The target is an acetyltransferase of the GNAT family from Bacillota, and the sequence used here may be a single domain of it.

Target sequence: MKFEPIDIKKHRDYIILFRRDSFVVSFGTDEEFGDEEEYLNWIKASASEFPDGFVMAWEDEIPIGQIELTIRKYEGKTIGYTNLYYLIPEKRGLGLGKELHRYALQFFRKHGISEYHLRVSPSNQ

The site combines a helical face bearing Asp13, Tyr14, Leu17, Phe18 and Asp21, a loop and strand running from Asp60 to Pro63, and the stretch around Ile88, Pro89 and Glu90. It offers hydrophobic side chains alongside several acidic ones. The binder is a nanobody, numbered sequentially along its chain.

Starting design: EVQLVESGGGLVQAGESLRLSCAASGSLSRVLLAGWYRQPPGKQREGVAAIYTSLGTVYAESVKGRFAISKANAKNTVYLQMNSLRPEDTAVYYCKVPISGSPYWGQGTQVTVSS

In silico complex, binder last:
């Protein structure tokens, strides 16, 4: 599994497909997904400082997942958050979730973050 | 092990259609995802379309509305229907099915669109 920064222009439809499925997994429907452009703008803005926090997971040149990680300053602390761990249904239950988590830990270590919280987006991966 | 063979390329005029086929030596009834890729002359290989059995299809922006990916399990075949072809679609076209973790690209099939 290979991780590459999200390219919104090239991969827009994959990003939206995965995020909608994350809502289906969490809520049984994607009716609460909201505005696609607002979501993509959030990714663009959030990734501007830390592009390596917003990545697609690839297998044999095909996207199979997505990770969204943020770093925020709160009450004098710098805290990491795991906003999304996503795998396509076909890749769930195969132990690949630990590779997503390993990437997140490496990302937080790379950016000097020792404290991180699981911030559940509507997707529970 | 799944082996993939691309076919259906050729020389066509702009505005015409072609249907590419990707035949597999094995059952595609268990293929959960597949993709079509292309390499234009002098450029890097790029993604064109993908099919996710449980989620649907995705397309590169440059081909959206003109190309359609599909899978026919009874024929062990993945298709790319290419309509309203443009000279910019000229490339060698490849398919991928990541089920076996095969790292190879096949020979591909040449598509040439003249103006």
């Amino acid at each position: 599994m290979k991780f590459e920064p999200i390219d919104i222009k090239k991969h827009r439809d994959y990003i939206i497909l995965f995020r909608r499925d994350s809502f289906v997994v969490s809520f049984g429907t994607d009716e609460e997904f909201g505005d696609e452009e607002e979501y993509l703008n959030w990714i663009k803005a959030s990734a501007s400082e830390f592009p390596d926090g917003f990545v697609m997971a690839w297998e044999d040149e095909i996207p199979i997942g997505q990770i969204e990680l943020t770093i925020r300053k709160y009450e004098g602390k710098t805290i990491g958050y795991t906003n999304l761990y996503y795998l396509i249904p076909e890749k769930r239950g195969l132990g690949l979730g630990k590779e997503l988590h390993r990437y997140a830990l490496q990302f937080f270590r790379k950016h000097g973050i020792s404290e991180y919280h699981l911030r559940v987006s509507p997707s529970n991966q | 092990e799944v082996q993939l063979v691309e076919s259906g390329g050729g020389l066509v005029q702009a505005g015409e259609s072609l249907r590419l086929s990707c035949a597999a030596s094995g059952s595609l009834s268990r293929v959960l995802l597949a993709g079509w890729y292309r390499q234009p002359p002098g450029k890097q290989r790029e993604g064109v379309a993908a099919i996710y059995t449980s989620l649907g299809t995705v397309y590169a922006e440059s081909v959206k509305g003109r190309f359609a990916i599909s899978k026919a399990n009874a024929k062990n075949t993945v298709y790319l229907q290419m309509n309203s072809l443009r000279p910019e679609d000229t490339a060698v076209y490849y398919c991928k099915v990541p089920i076996s973790g095969s790292p190879y690209w096949g020979q591909g099939t040449q598509v040439t669109v003249s103006s």

All structures and binding outcomes here are computational predictions, with no experimental measurements behind them. Each trial modifies the baseline, meaning the best design so far.

## Trial 1: Leu55Ile

Leu55, in the binder's CDR2, rests against target Leu17, Phe18, Asp21, Ile88 and Pro89. With Leu55Ile, the binder is predicted to bind more readily, and this becomes the baseline. Isoleucine keeps all those partners except Ile88. The contacts alone do not explain the gain, though a stiffer, β-branched side chain may suit this largely hydrophobic patch.

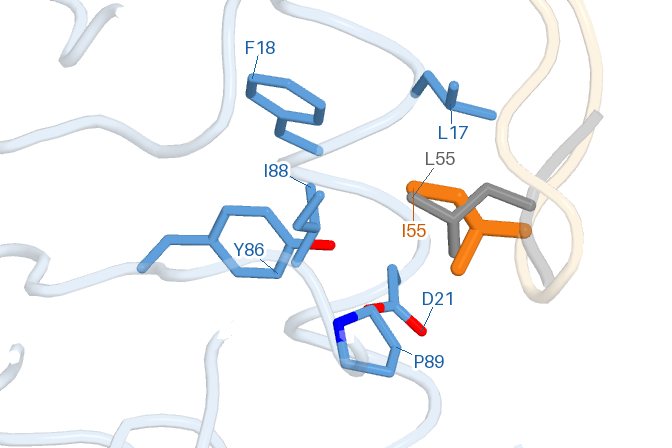
Leu55Ile, with the old side chain in gray, the new one in orange, and target residues including Leu17, Phe18, Asp21 and Pro89 in blue. The close-ups each come from a single predicted structure, whose polar contacts are dashed; a bond that most other predictions lack is treated as absent in the text.

## Trial 2: Leu32Ile

Leu32 in CDR1 lies against target Glu90. Introduce Leu32Ile and predicted binding hardly shifts, so the baseline stands. Isoleucine also meets Glu90, which suggests that this contact is indifferent to where the side chain branches.

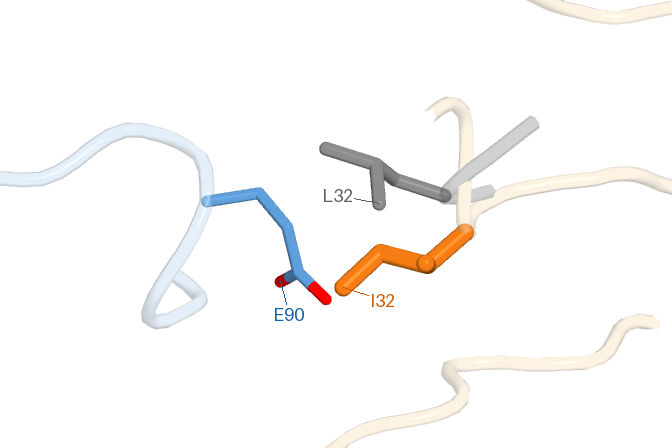
Leu32Ile beside target Glu90.

## Trial 3: Pro98His

Pro98 in CDR3 touches target Glu59, Asp60 and Ile62. The Pro98His variant is computed to bind less strongly than the baseline and is set aside. Histidine retains only Ile62. Elsewhere, binder Tyr37 and Ala50 lose their packing against target Glu61 and Tyr14 respectively, and the backbone of binder Ser54 loses its hydrogen bond to target Glu90. The larger ring probably nudges the whole binder out of position.

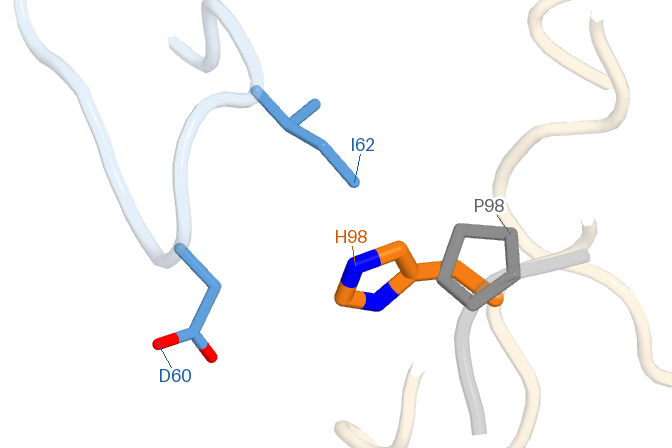
Pro98His near target Asp60 and Ile62, with the old binder laid onto the new pose.

## Trial 4: Gly35Trp

Gly35 in CDR1 only grazes target Ile62. Compared with the baseline, the binder carrying Gly35Trp shows a large loss of predicted affinity, and glycine stays. The variant cannot be placed reliably on the target. A likely reason is that there is no room here for an indole ring.

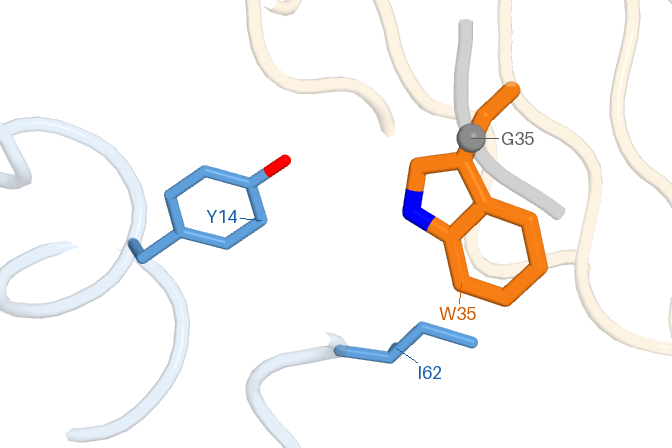
Gly35Trp with target Tyr14 and Ile62.

## Trial 5: Leu33Met

Leu33 in CDR1 sits against target Ile62. For Leu33Met, predicted binding is higher, and the substitution is carried forward.

Methionine still touches Ile62, but contacts change elsewhere. The backbone of binder Tyr59 now hydrogen-bonds to target Asp13, the binder's own Glu61 forms a salt bridge with target Arg12, and binder Lys96 hydrogen-bonds to the backbone of target Asp60. Meanwhile, binder Tyr37 lets go of target Glu61, and binder Ala50 of target Tyr14. The flexible, unbranched methionine may let the binder settle at a more favorable angle.

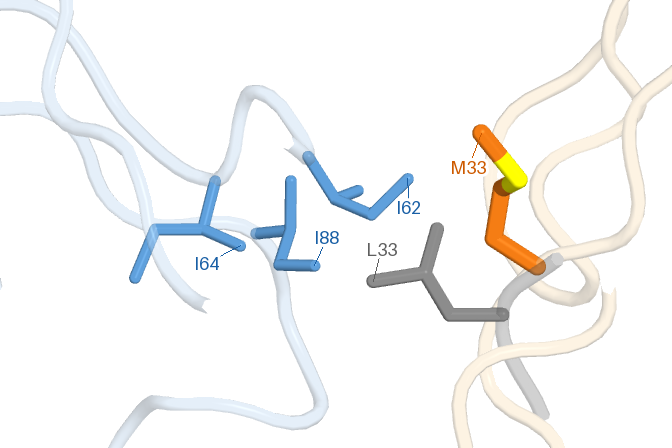
Leu33Met with target Ile62, Ile64 and Ile88.

## Trial 6: Ser54Leu

Ser54 in CDR2 touches target Pro89 and hydrogen-bonds to Glu90. Introducing Ser54Leu brings a steep decline in predicted binding, so serine stays.

Leucine lies against both target residues, but its side chain cannot form the hydrogen bond. Binder Lys96 also loses a salt bridge to target Glu61, although the hydrogen bond from binder Tyr37 and the packing of binder Ala50 return. A small hydroxyl side chain seems to suit the Glu90 carboxylate much better than a bulky hydrocarbon does.

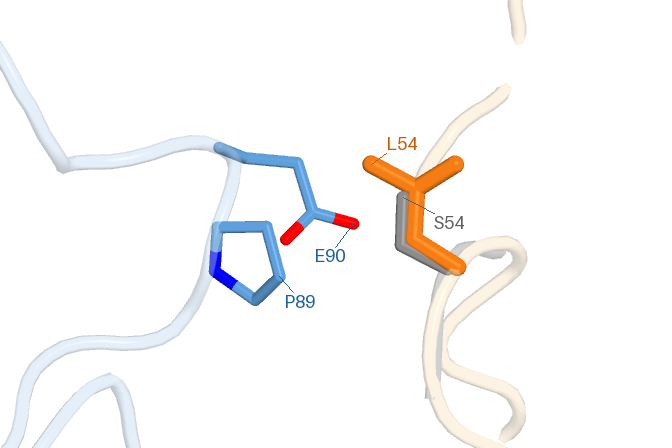
Ser54Leu beside target Pro89 and Glu90.

## Trial 7: Pro98Ala and Ile99Thr

In the baseline's CDR3, Pro98 touches target Ile62, while Ile99 has no consistent partner on the target. The variant with Pro98Ala and Ile99Thr is modelled to bind more strongly, and both substitutions join the baseline.

Ala98 only brushes Ile62, and Thr99 makes no lasting contact. Target Glu61 gains a salt bridge with binder Arg45 and a hydrogen bond from binder Tyr37 to its backbone, while losing its salt bridge with binder Lys96. A preference for small residues at position 98 would fit the histidine result too, but neither substitution can be credited separately.

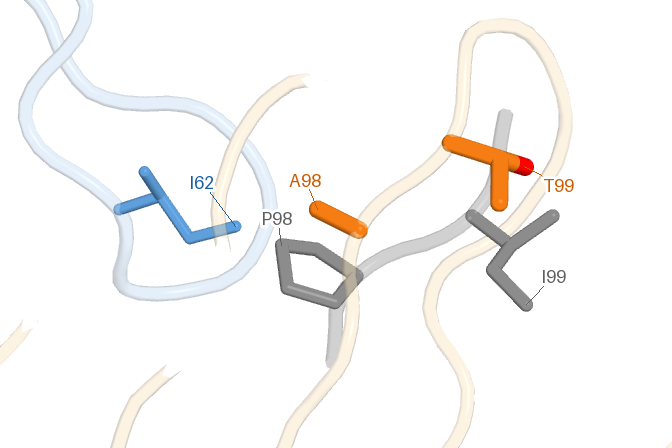
Pro98Ala and Ile99Thr with target Ile62.

## Trial 8: Leu32Ile on the current baseline

Binder Leu32 still leans on target Glu90. Against the updated baseline, the binder carrying Leu32Ile shows essentially no change in expected affinity, and leucine is retained. Isoleucine keeps the Glu90 contact, while binder Tyr37 loses its hydrogen bond to the backbone of target Glu61. The isomers again appear interchangeable.

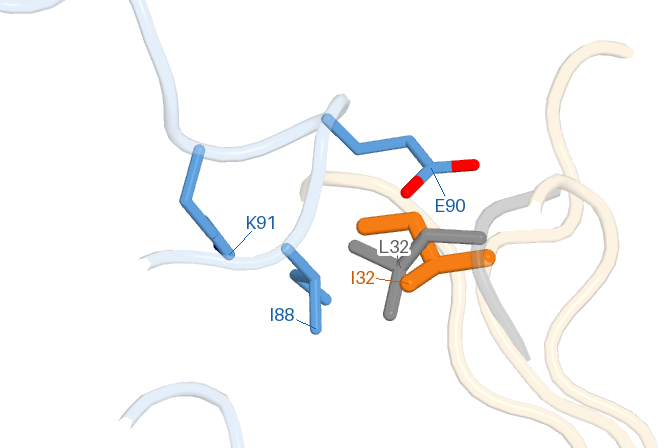
Leu32Ile with target Ile88, Glu90 and Lys91.

## Trial 9: Leu32Gly and Thr57Ala

Binder Leu32 contacts target Glu90, and Thr57 in CDR2 lightly touches target Asp13 and Leu17. For Leu32Gly with Thr57Ala, predicted binding is far lower, and neither is kept. No dependable binding arrangement emerges. Glycine removes the side chain that meets Glu90 and may loosen CDR1, but the loss of threonine could also contribute.

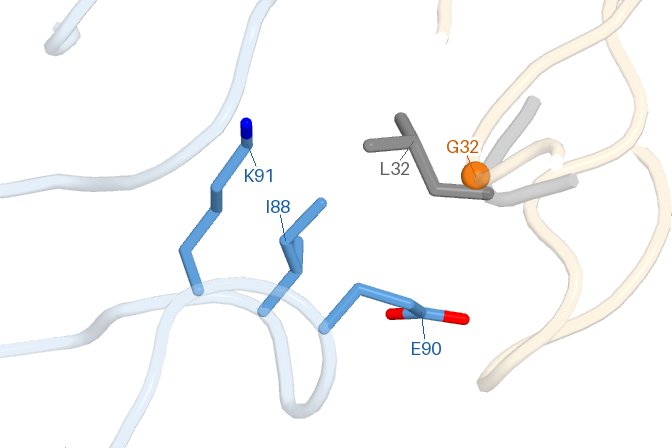
Leu32Gly with target Ile88, Glu90 and Lys91.

## Trial 10: Tyr52Ser and Val58Phe

Tyr52 in CDR2 nestles among target Tyr14, Leu17, Phe18, Ile62 and Ile88 and hydrogen-bonds to the backbone of Pro63. Binder Val58 rests on target Asp13, Tyr14 and Leu17. Given Tyr52Ser and Val58Phe, the binder is expected to bind far less readily, and the baseline is unchanged.

The variant's position on the target is uncertain. Serine probably leaves a hydrophobic hollow empty, while phenylalanine may crowd the helix, and this trial cannot separate those effects.

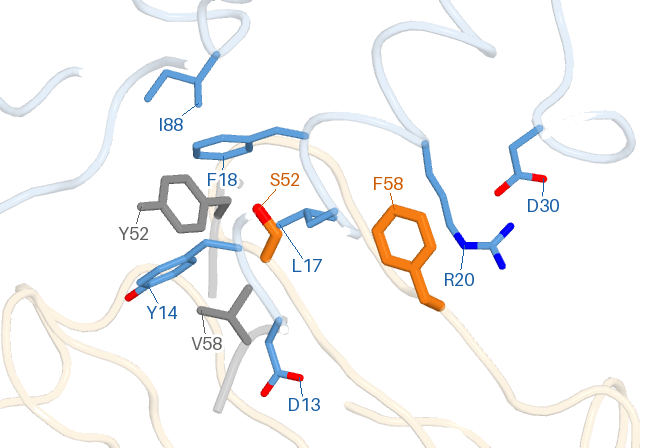
Tyr52Ser and Val58Phe with target residues including Asp13, Tyr14, Leu17, Phe18 and Ile88.

## Trial 11: Tyr52Pro and Ser54Asn

Binder Tyr52 occupies that same hydrophobic cluster, and nearby Ser54 meets target Pro89 and Glu90. Introduce Tyr52Pro with Ser54Asn and computed binding falls sharply, so both are discarded. The modelled complex is too uncertain to read contacts from. Proline removes the aromatic ring and may distort CDR2, and asparagine may not reproduce serine's hydrogen bond. Either could be responsible.

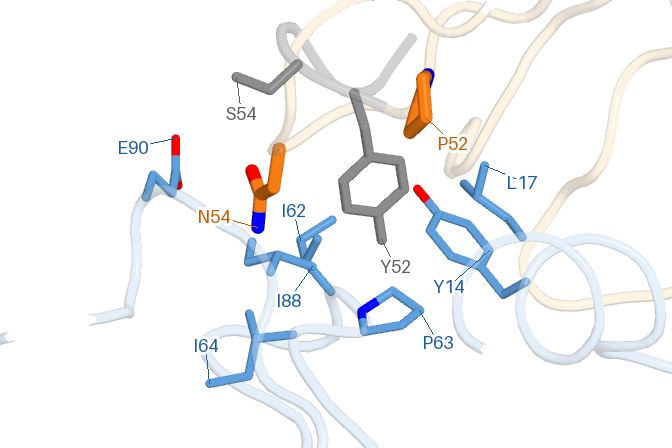
Tyr52Pro and Ser54Asn with target residues including Tyr14, Ile62, Pro63, Ile88 and Glu90.

## Trial 12: Ile55Gly

Binder Ile55 covers target Leu17, Phe18, Asp21 and Pro89. The Ile55Gly variant is predicted to bind much less strongly than the baseline and is dropped. It finds no well-defined place on the target. Removing the side chain presumably uncovers the hydrophobic patch and makes the loop more mobile.

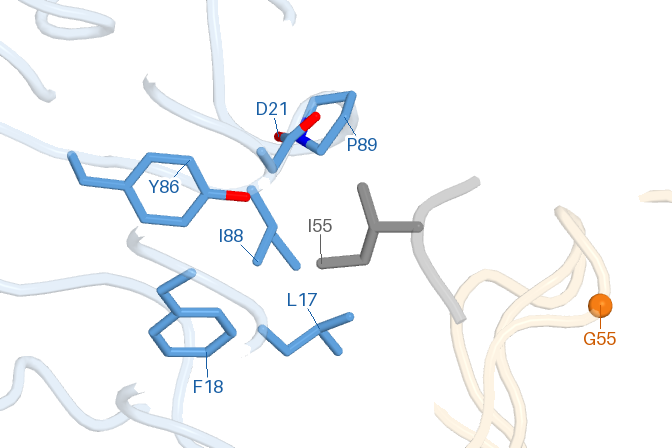
Ile55Gly laid onto the earlier design's pose, with target residues including Leu17, Phe18, Asp21 and Pro89.

## Trial 13: Ile55Trp

Binder Ile55 again starts out between the target's helical face and Pro89. Relative to the baseline, the binder carrying Ile55Trp shows a large loss of modelled affinity, so isoleucine remains. No trustworthy contacts can be assigned. Taken with the leucine and glycine results, this suggests a space that fits a medium aliphatic side chain and that tryptophan overfills.

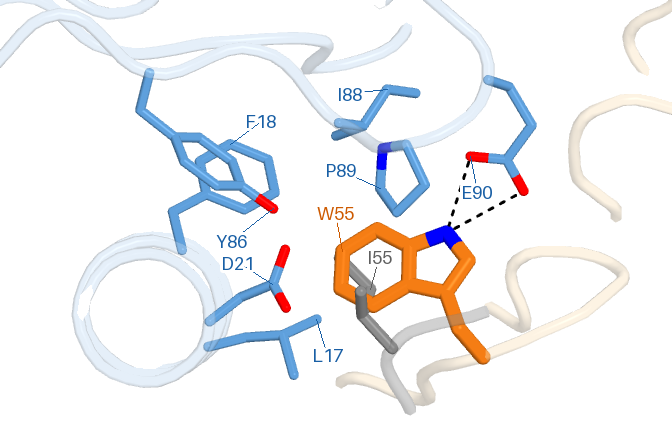
Ile55Trp with target residues including Leu17, Phe18, Asp21, Tyr86 and Pro89.

## Trial 14: Tyr52Phe

Binder Tyr52 sets its ring in the target's hydrophobic cluster and hydrogen-bonds to the backbone of target Pro63. For Tyr52Phe, predicted binding is lower, and tyrosine stays. Phenylalanine still touches target Tyr14, Ile62 and Ile88, but loses the hydrogen bond along with the Leu17 and Phe18 contacts. Since only the hydroxyl is removed, it probably both anchors the residue and positions the ring.

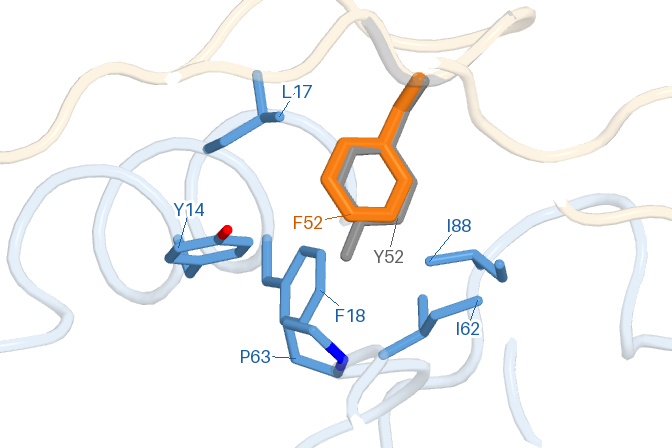
Tyr52Phe among target Tyr14, Leu17, Phe18, Ile62, Pro63 and Ile88.

## Trial 15: Val58Met

Val58 in CDR2 lies on the target helix at Asp13, Tyr14 and Leu17. With Val58Met, the binder is predicted to bind far less readily, and valine is kept. The variant has no convincing bound position. The binder probably approaches the helix too closely here to accept a longer side chain, which would also fit the result for the pair containing Val58Phe.

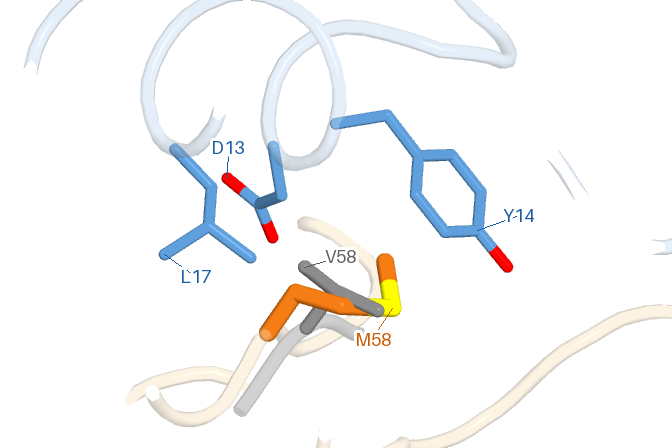
Val58Met with target Asp13, Tyr14 and Leu17.

## Trial 16: Pro103Asn

Pro103 in CDR3 rests against target Asp60. Introducing Pro103Asn improves predicted binding, and the substitution is adopted. Asparagine hydrogen-bonds to Asp60, and binder Lys96 gains a salt bridge to the same residue. Proline has no hydrogen-bond donor to offer a carboxylate, so the amide is likely the better chemical match.

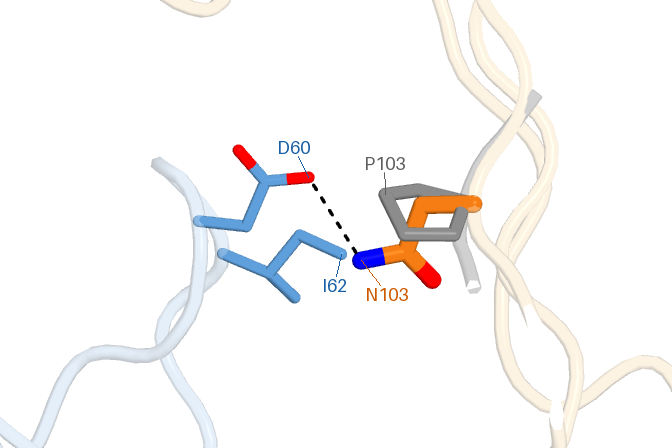
Pro103Asn with target Asp60 and Ile62.

## The resulting design

The best design overall carries Leu33Met, Leu55Ile, Pro98Ala, Ile99Thr and Pro103Asn. It is predicted to bind far better than the starting nanobody, and its interface is modelled with confidence.

Final design: EVQLVESGGGLVQAGESLRLSCAASGSLSRVLMAGWYRQPPGKQREGVAAIYTSIGTVYAESVKGRFAISKANAKNTVYLQMNSLRPEDTAVYYCKVATSGSNYWGQGTQVTVSS

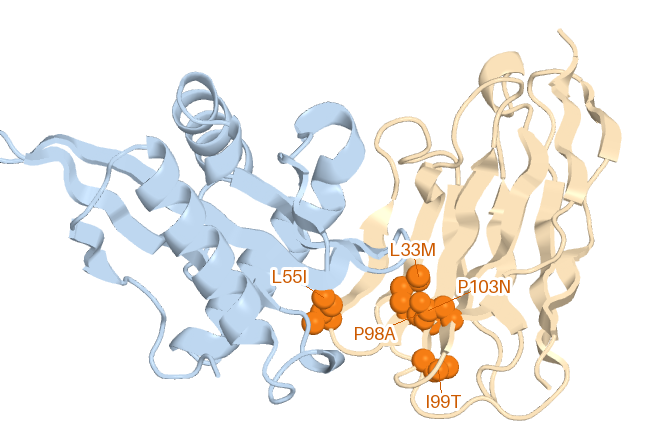
The final complex, with the target in pale blue, the binder in pale orange, and side chains that differ from the start as orange spheres.

## What this target wants from a binder

The predictions favor a closely fitted CDR2. Binder Tyr52 supplies a ring for the hydrophobic cluster and a hydroxyl for the backbone of target Pro63. Around it, the binder does best with a small hydrogen-bonding serine at 54, a medium aliphatic isoleucine at 55 and a compact valine at 58. In CDR1, the predictions favor flexible methionine at 33 against target Ile62, with either leucine or isoleucine at 32.

The target's acidic loop appears to want polar and basic partners. Binder Lys96 and Asn103 engage target Asp60, while framework residues Tyr37 and Arg45 bond to target Glu61, with binder Trp105 lying alongside. Binder Ala98 and Thr99 are supported only as a pair.

The predictions argue against added bulk at binder positions 35, 54, 55, 58 and 98, against stripping the side chain from 55, and against giving up the hydroxyl at 52 or 54. Leu32Gly combined with Thr57Ala is also best avoided.